A binder for this site on a gamma-glutamylcyclotransferase family protein from Verrucomicrobiota faces a mixed surface. Aromatic and aliphatic side chains, which favor burial, lie among charged groups that need water or a polar partner, so covering the former risks stranding the latter. All structures and effects on binding described here are computational predictions, with nothing measured experimentally.

Target sequence: MLIFVYGTLKRDGSNHHWMQGQKFVAEASTEPHYRLYELEGYPGMVSTSDGLSIQGEVWEVDAAGLHRLDLLEDTASGEYVRERLPMQPPFDTQHVEGYRYLLPIDGKKDLGDNWLIDRPF

Starting binder, a 94-residue minibinder: SEFKKLEEELEELIEEYIKKVEEKLEELLNMSEEELFEFFLKLRQEVKKKGREKVDKVGNEEIYNEFKEKWKRRFSEIEYEVFKKNKEKKEKEQ

Binder helix 2 initially rests against target W18, Q20, R68, L71 and L72 and pairs with target D74. Helix 3 runs from target L39, E40 and Y42 to N15, H17 and F121. Each step makes substitutions in the binder and is compared with the parent, the best design up to that point.

## Step 1: K48L and Y80P

Together, K48L and Y80P lower predicted affinity. In helix 2, leucine cannot keep the lysine's salt bridge to target D74. In helix 3, proline meets target H17 where tyrosine lay against F121, and binder S76 loses its hydrogen bond to target N15. Proline also tends to distort helices, but either substitution could be responsible.

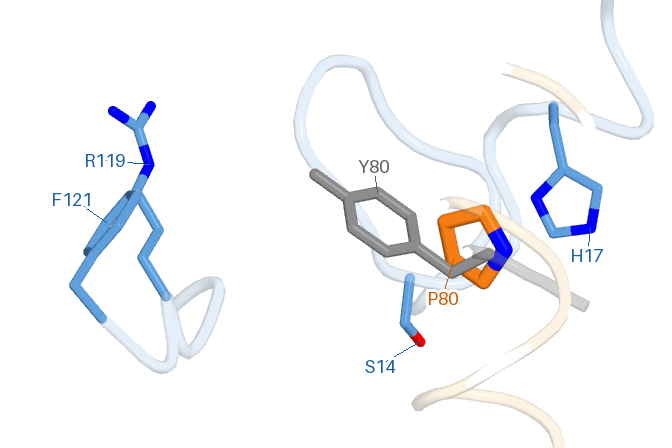
Y80P near target S14, H17, R119 and F121, with the old side chain gray, the new one orange and target residues blue. These views use one predicted model apiece and draw its polar contacts as dashes; the description keeps to bonds found in a majority of the models.

## Step 2: E79I

Predicted affinity falls sharply with E79I. The helix 3 glutamate lies against target H17 and W18 and hydrogen-bonds to W18; isoleucine keeps only the packing. Binder E69 also loses contact with target L39 and Y42, suggesting that the disturbance extends along the helix.

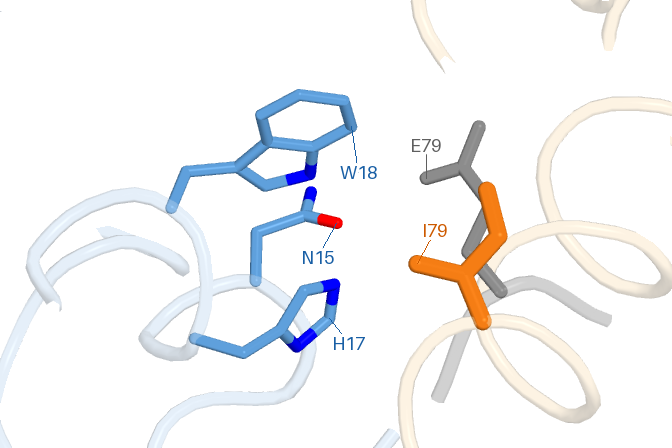
E79I beside target N15, H17 and W18.

## Step 3: R73A and E79D

The design carrying R73A and E79D ranks worse. Binder R73 only grazes target E40, P120 and F121, so alanine removes little direct contact. Aspartate keeps the charge at binder position 79 but scarcely reaches target H17 and W18, and the hydrogen bond disappears. Shorter reach is a plausible cause, although neither substitution is isolated.

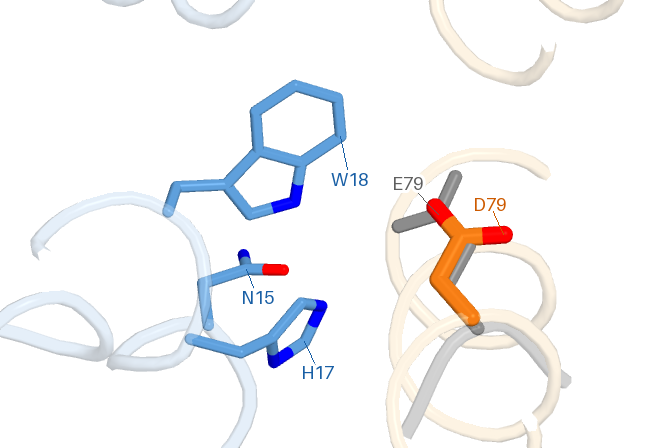
E79D with target N15, H17 and W18.

## Step 4: E79V

E79V is predicted to weaken binding. Like isoleucine, valine touches target H17 and W18 without hydrogen bonding, and binder K72 exchanges its salt bridge to target E79 for one to target E73. Both replacements are nonpolar and β-branched, which may suit this helical position poorly. The parent remains the starting design.

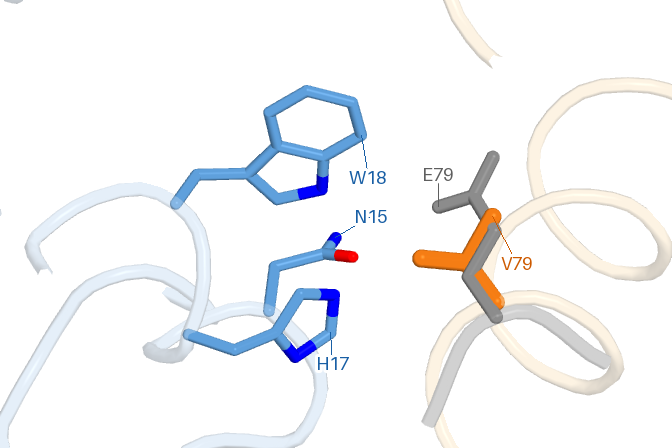
E79V next to target N15, H17 and W18.

## Step 5: K68L

With K68L, predicted affinity is higher. The helix 3 lysine gives up salt bridges to target D74 and E79, while leucine only brushes target Y42, E79 and L103. Binder L41 gains packing against target L72. These contacts do not clearly explain the improvement, though exposed salt bridges often barely repay the cost of displacing water. K68L is carried forward in the new parent.

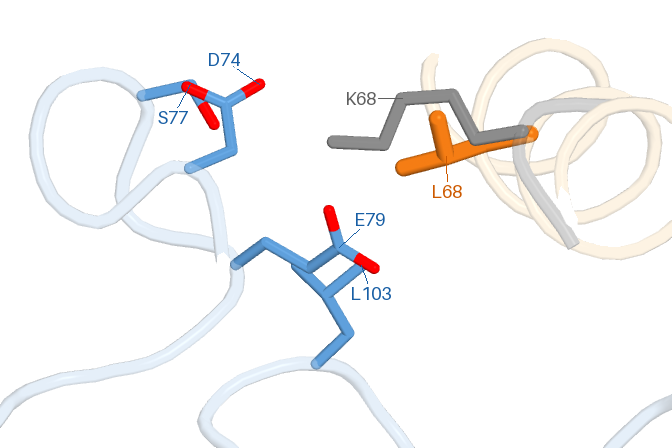
K68L among target D74, S77, E79 and L103.

## Step 6: L41G and E77V

Combining L41G with E77V is predicted to be very harmful. Binder L41 in helix 2 covers the hydrophobic patch of target W18, L71 and L72, which glycine all but vacates. In helix 3, valine loses the glutamate's contact with target F121. Both losses could contribute, as could glycine's poor helix propensity.

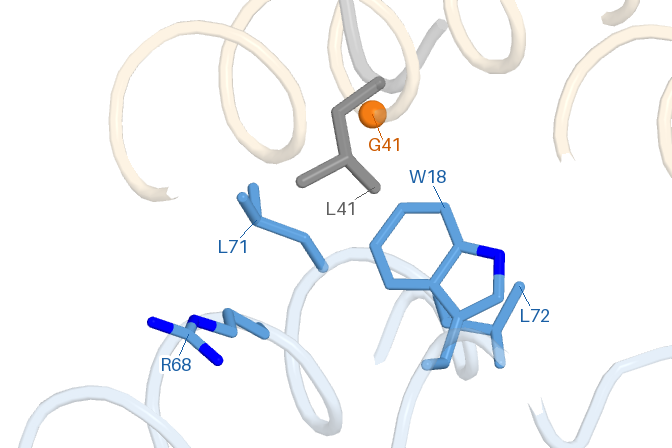
L41G at target W18, R68, L71 and L72.

## Step 7: Q45N and E79D

Predicted affinity is much lower with Q45N and E79D. Asparagine in helix 2 loses the glutamine's marginal contact with target D74. Binder E79 only skims target N15, H17 and W18 in this parent, whereas aspartate hydrogen-bonds to H17 and W18. The new bonds leave the decline unexplained; both replacements favor helices less, which may matter more.

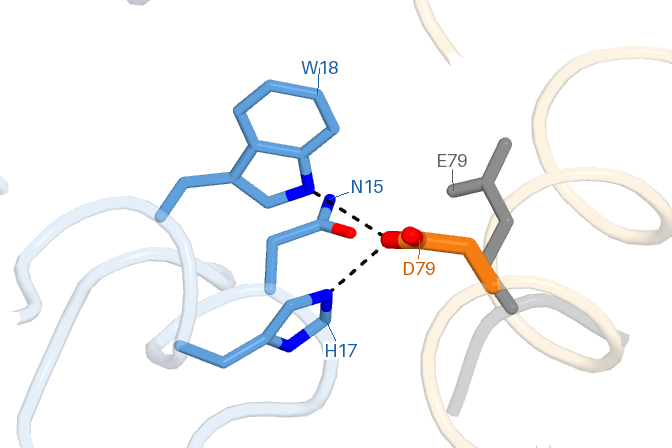
E79D alongside target N15, H17 and W18.

## Step 8: E34H

E34H is predicted to be harmless, and the parent is retained. The helix 2 glutamate forms a salt bridge with target R68, whereas histidine has no consistent target partner. This ion pair therefore appears to contribute little.

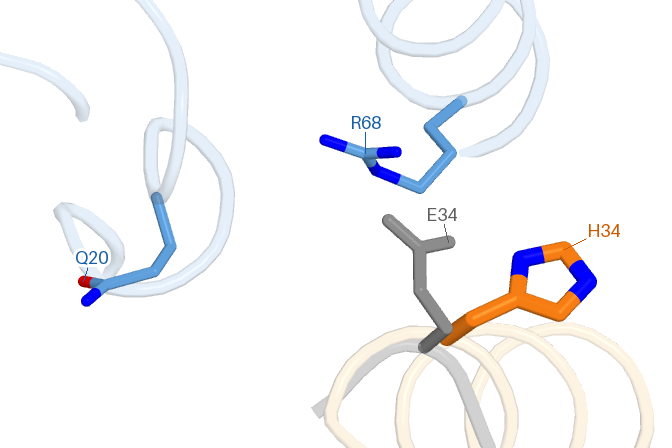
E34H near target Q20 and R68.

## Step 9: S76G

S76G causes a large fall in predicted affinity. The helix 3 serine hydrogen-bonds to target N15 and sits against F121, while glycine makes only faint contact with target S14, N15 and H17. The small hydroxyl probably anchors this part of the interface, although added backbone flexibility may also count against glycine.

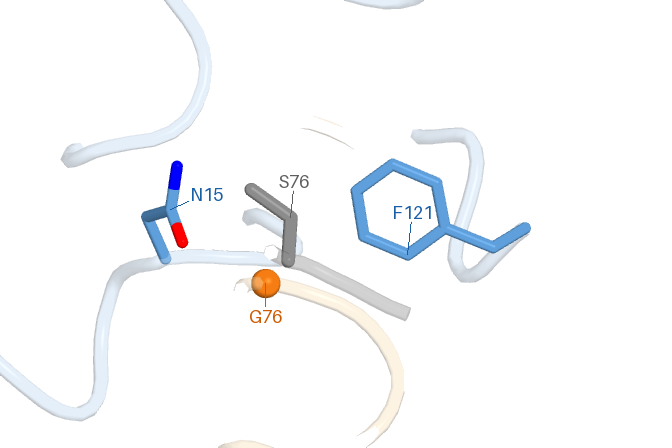
S76G with target N15 and F121.

## Step 10: F37L and E77T

The pair F37L and E77T ranks worse than the parent. In helix 2, leucine still meets target W18 and R68, though it lacks the flat aromatic face that suits tryptophan and arginine. Threonine loses the contact of binder E77 with target F121, and binder S76 also parts from that ring. The two effects cannot be separated here.

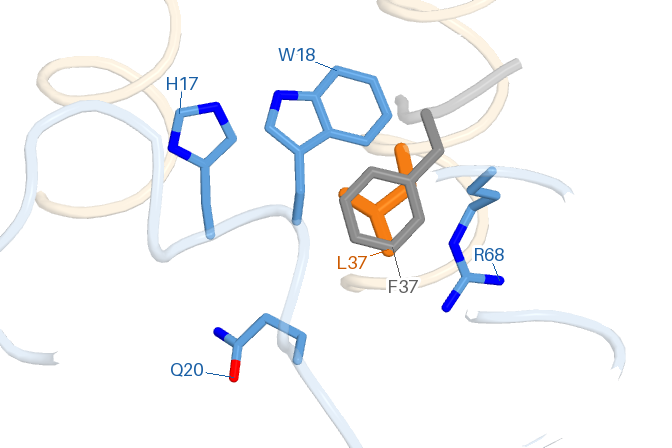
F37L facing target H17, W18, Q20 and R68.

## Step 11: E77N

On its own, E77N lowers predicted affinity. Asparagine only grazes target P120, and neither it nor binder S76 packs against target F121. Valine and threonine also lose this ring, so glutamate's longer side chain may be what allows position 77 to reach it.

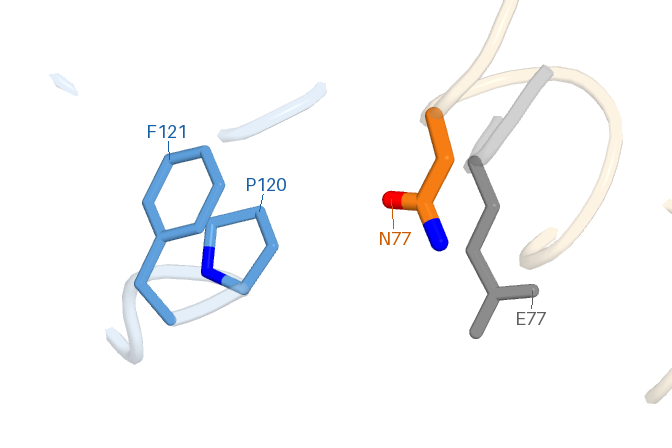
E77N beside target P120 and F121.

## Step 12: E34W and E79Y

E34W with E79Y is predicted to weaken binding greatly. Tryptophan gives up the salt bridge to target R68 and barely reaches target H67, while tyrosine settles against target W18 and L71. The binder shifts, moving its F37 from target W18 and R68 to H67 and L71. One or both bulky rings may be incompatible with the parent's pose.

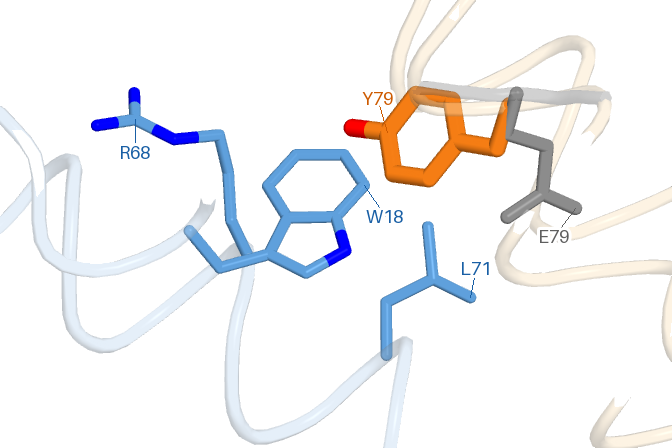
E79Y with target W18, R68 and L71, the old binder being laid onto the new pose.

## Step 13: K48Y and E69L

Predicted affinity drops steeply for K48Y and E69L. Tyrosine replaces the salt bridge from binder K48 to target D74 with simple packing. Binder E69, in helix 3, touches target L39 and E40, hydrogen-bonds to the E40 backbone and pairs with target K108, but lies close to the like charge of E40. Leucine removes that repulsion yet keeps only the E40 packing. The losses at either position could explain the result.

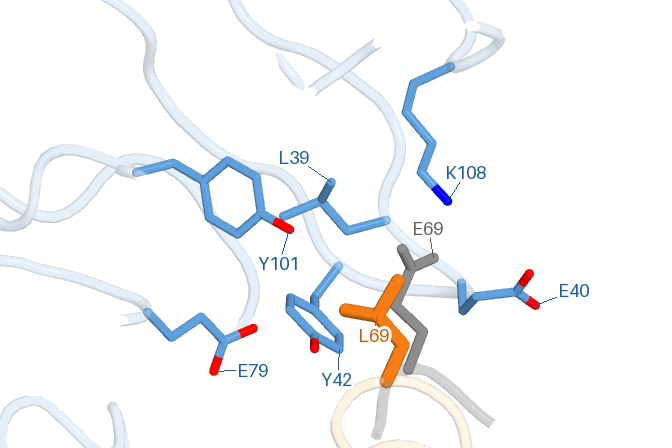
E69L among target L39, E40, Y42, E79, Y101 and K108.

## Step 14: E69T and F83Y

E69T and F83Y together rank far worse. Threonine touches target L39 and Y42 but forfeits the glutamate's bonds to the target E40 backbone and K108. Further along helix 3, tyrosine keeps the phenylalanine's contact with target H17 and adds a hydrogen bond to target Q20. Only position 69 visibly loses interactions, which suggests, without establishing, that the cost lies there.

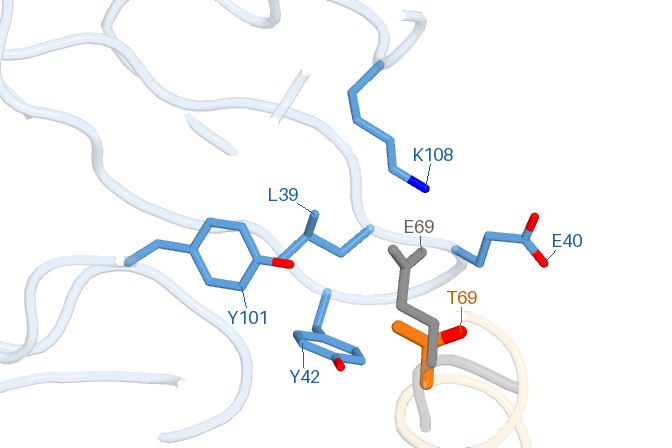
E69T near target L39, E40, Y42, Y101 and K108.

## Step 15: E33L

Predicted affinity is essentially unchanged by E33L, which is not kept. Leucine in helix 2 rests on target Q20 as glutamate does, so the charge seems unnecessary. Contacts of binder L41 with target L72 and binder S76 with target F121 lapse here too, a caution against blaming them alone in other steps.

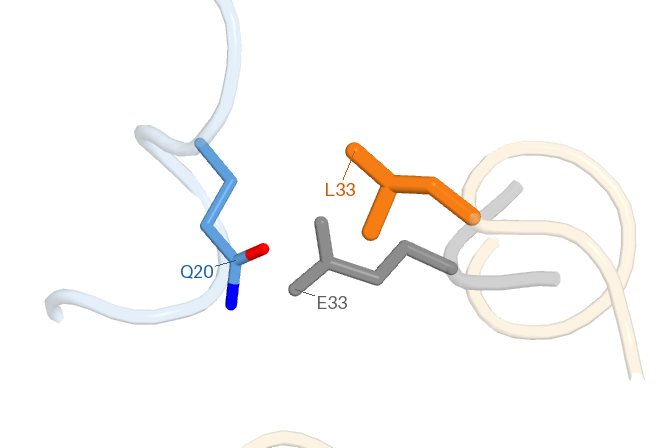
E33L against target Q20.

## Step 16: E69I and K72R

Predicted affinity rises sharply with E69I and K72R. Isoleucine gives up the bonds to the target E40 backbone and K108, but removes the acid beside E40 and packs against target L39, E40 and Y42, while its backbone hydrogen-bonds to Y42. Arginine keeps the lysine's contact with target Y42 and salt bridge to target E79. It adds packing on target Y80, a salt bridge to target E73 and a hydrogen bond to the target L72 backbone.

The broad guanidinium group can serve several acceptors at once, which plausibly suits this acidic, aromatic region. Removing the charge at binder position 69 is no guarantee of improvement, given the leucine and threonine designs. Neither substitution is tested alone, and both enter the new parent.

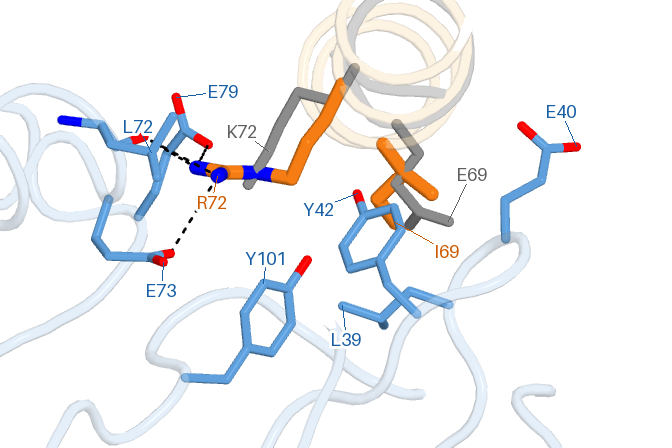
E69I and K72R with target L39, E40, Y42, L72, E73, E79 and Y101.

## Step 17: E34D

E34D leaves predicted affinity about the same and is not adopted. The shorter aspartate scarcely reaches target R68, so the salt bridge is lost. As with histidine, the interface seems able to do without it.

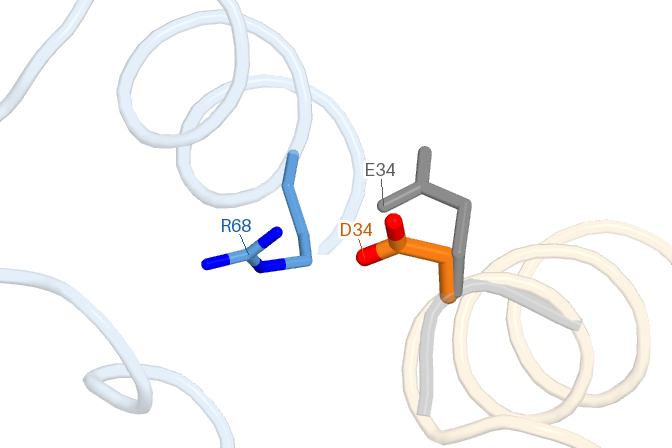
E34D opposite target R68.

## Step 18: E34Q and L68Y

E34Q combined with L68Y is predicted to be harmful. Glutamine drops the salt bridge to target R68. Binder L68 lies against target E79, and tyrosine extends this contact to target L103 and D74, hydrogen-bonding to the latter. However, binder K48 and R72 both lose their salt bridges to target E79. Since position 34 tolerates histidine and aspartate, disruption by the tyrosine is the likelier cause.

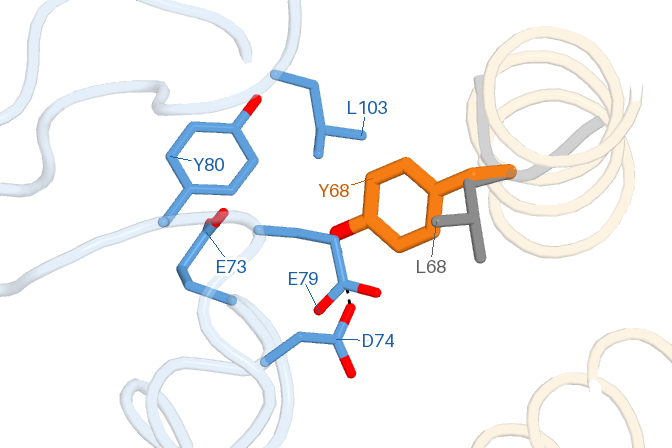
L68Y among target E73, D74, E79, Y80 and L103.

## Step 19: R44F

R44F ranks far worse than the parent. The helix 2 arginine only lightly contacts target N15 and L72, and phenylalanine finds no firm packing near target L71, L72, D74 and E79. Elsewhere, binder I69 loses packing on target Y42, binder R72 its salt bridge to target E73, and binder S76 its hydrogen bond to target N15. A rigid, nonpolar ring near these acids may unsettle helix 3 indirectly.

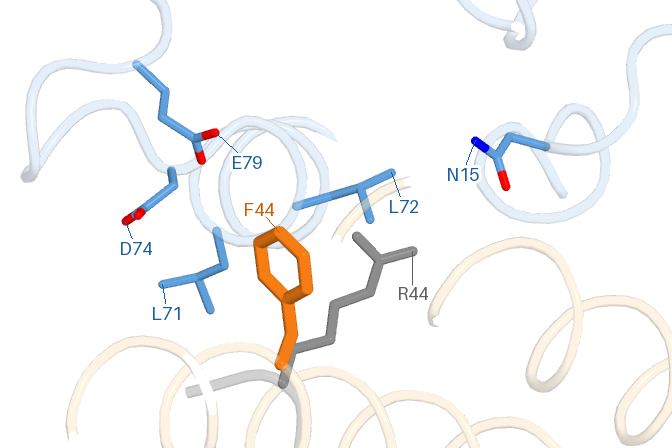
R44F near target N15, L71, L72, D74 and E79.

## The resulting design

The best design carries K68L, E69I and K72R. It ranks far better than the start, and its interface is predicted with confidence.

Final sequence: SEFKKLEEELEELIEEYIKKVEEKLEELLNMSEEELFEFFLKLRQEVKKKGREKVDKVGNEEIYNEFLIKWRRRFSEIEYEVFKKNKEKKEKEQ

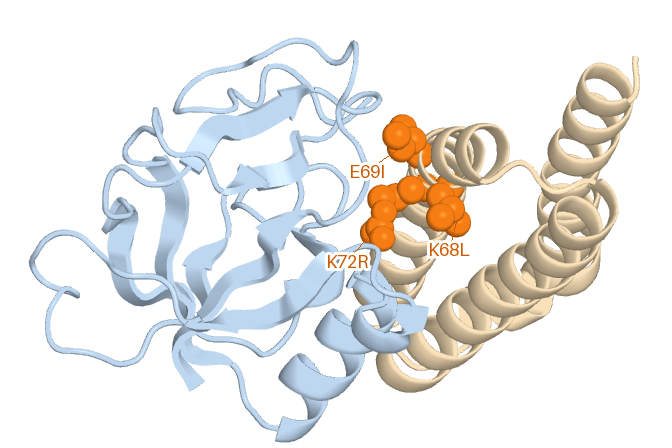
The whole final complex, with the target pale blue, the binder pale orange and side chains that differ from the start as orange spheres.

## What the target wants

On helix 2, the predictions favor hydrophobic cover for target W18 and its neighbors, supplied by binder F37, F40 and L41. They also favor keeping arginine at binder position 44, and lysine at 48 facing target D74 and E79, although the evidence for positions 37, 41 and 48 comes only from paired substitutions. Binder positions 33 and 34 appear more permissive.

On helix 3, they favor leucine at binder position 68, with isoleucine at 69 and arginine at 72 as a pair. Isoleucine covers target L39 and Y42 while arginine engages target E73 and E79. Binder S76 supplies a small hydrogen-bonding group for target N15, binder E77 and Y80 lie against target F121, and binder F83 meets target H17. Glutamate remains preferred at binder position 79 despite its marginal contacts in later parents.

The predictions disfavor designs with glycine or proline in the contacting helices, shorter side chains at binder position 77, or new aromatic rings at binder positions 44, 68 and 79. An added hydrogen bond or salt bridge is no assurance of higher predicted affinity, particularly if it displaces the interactions around it.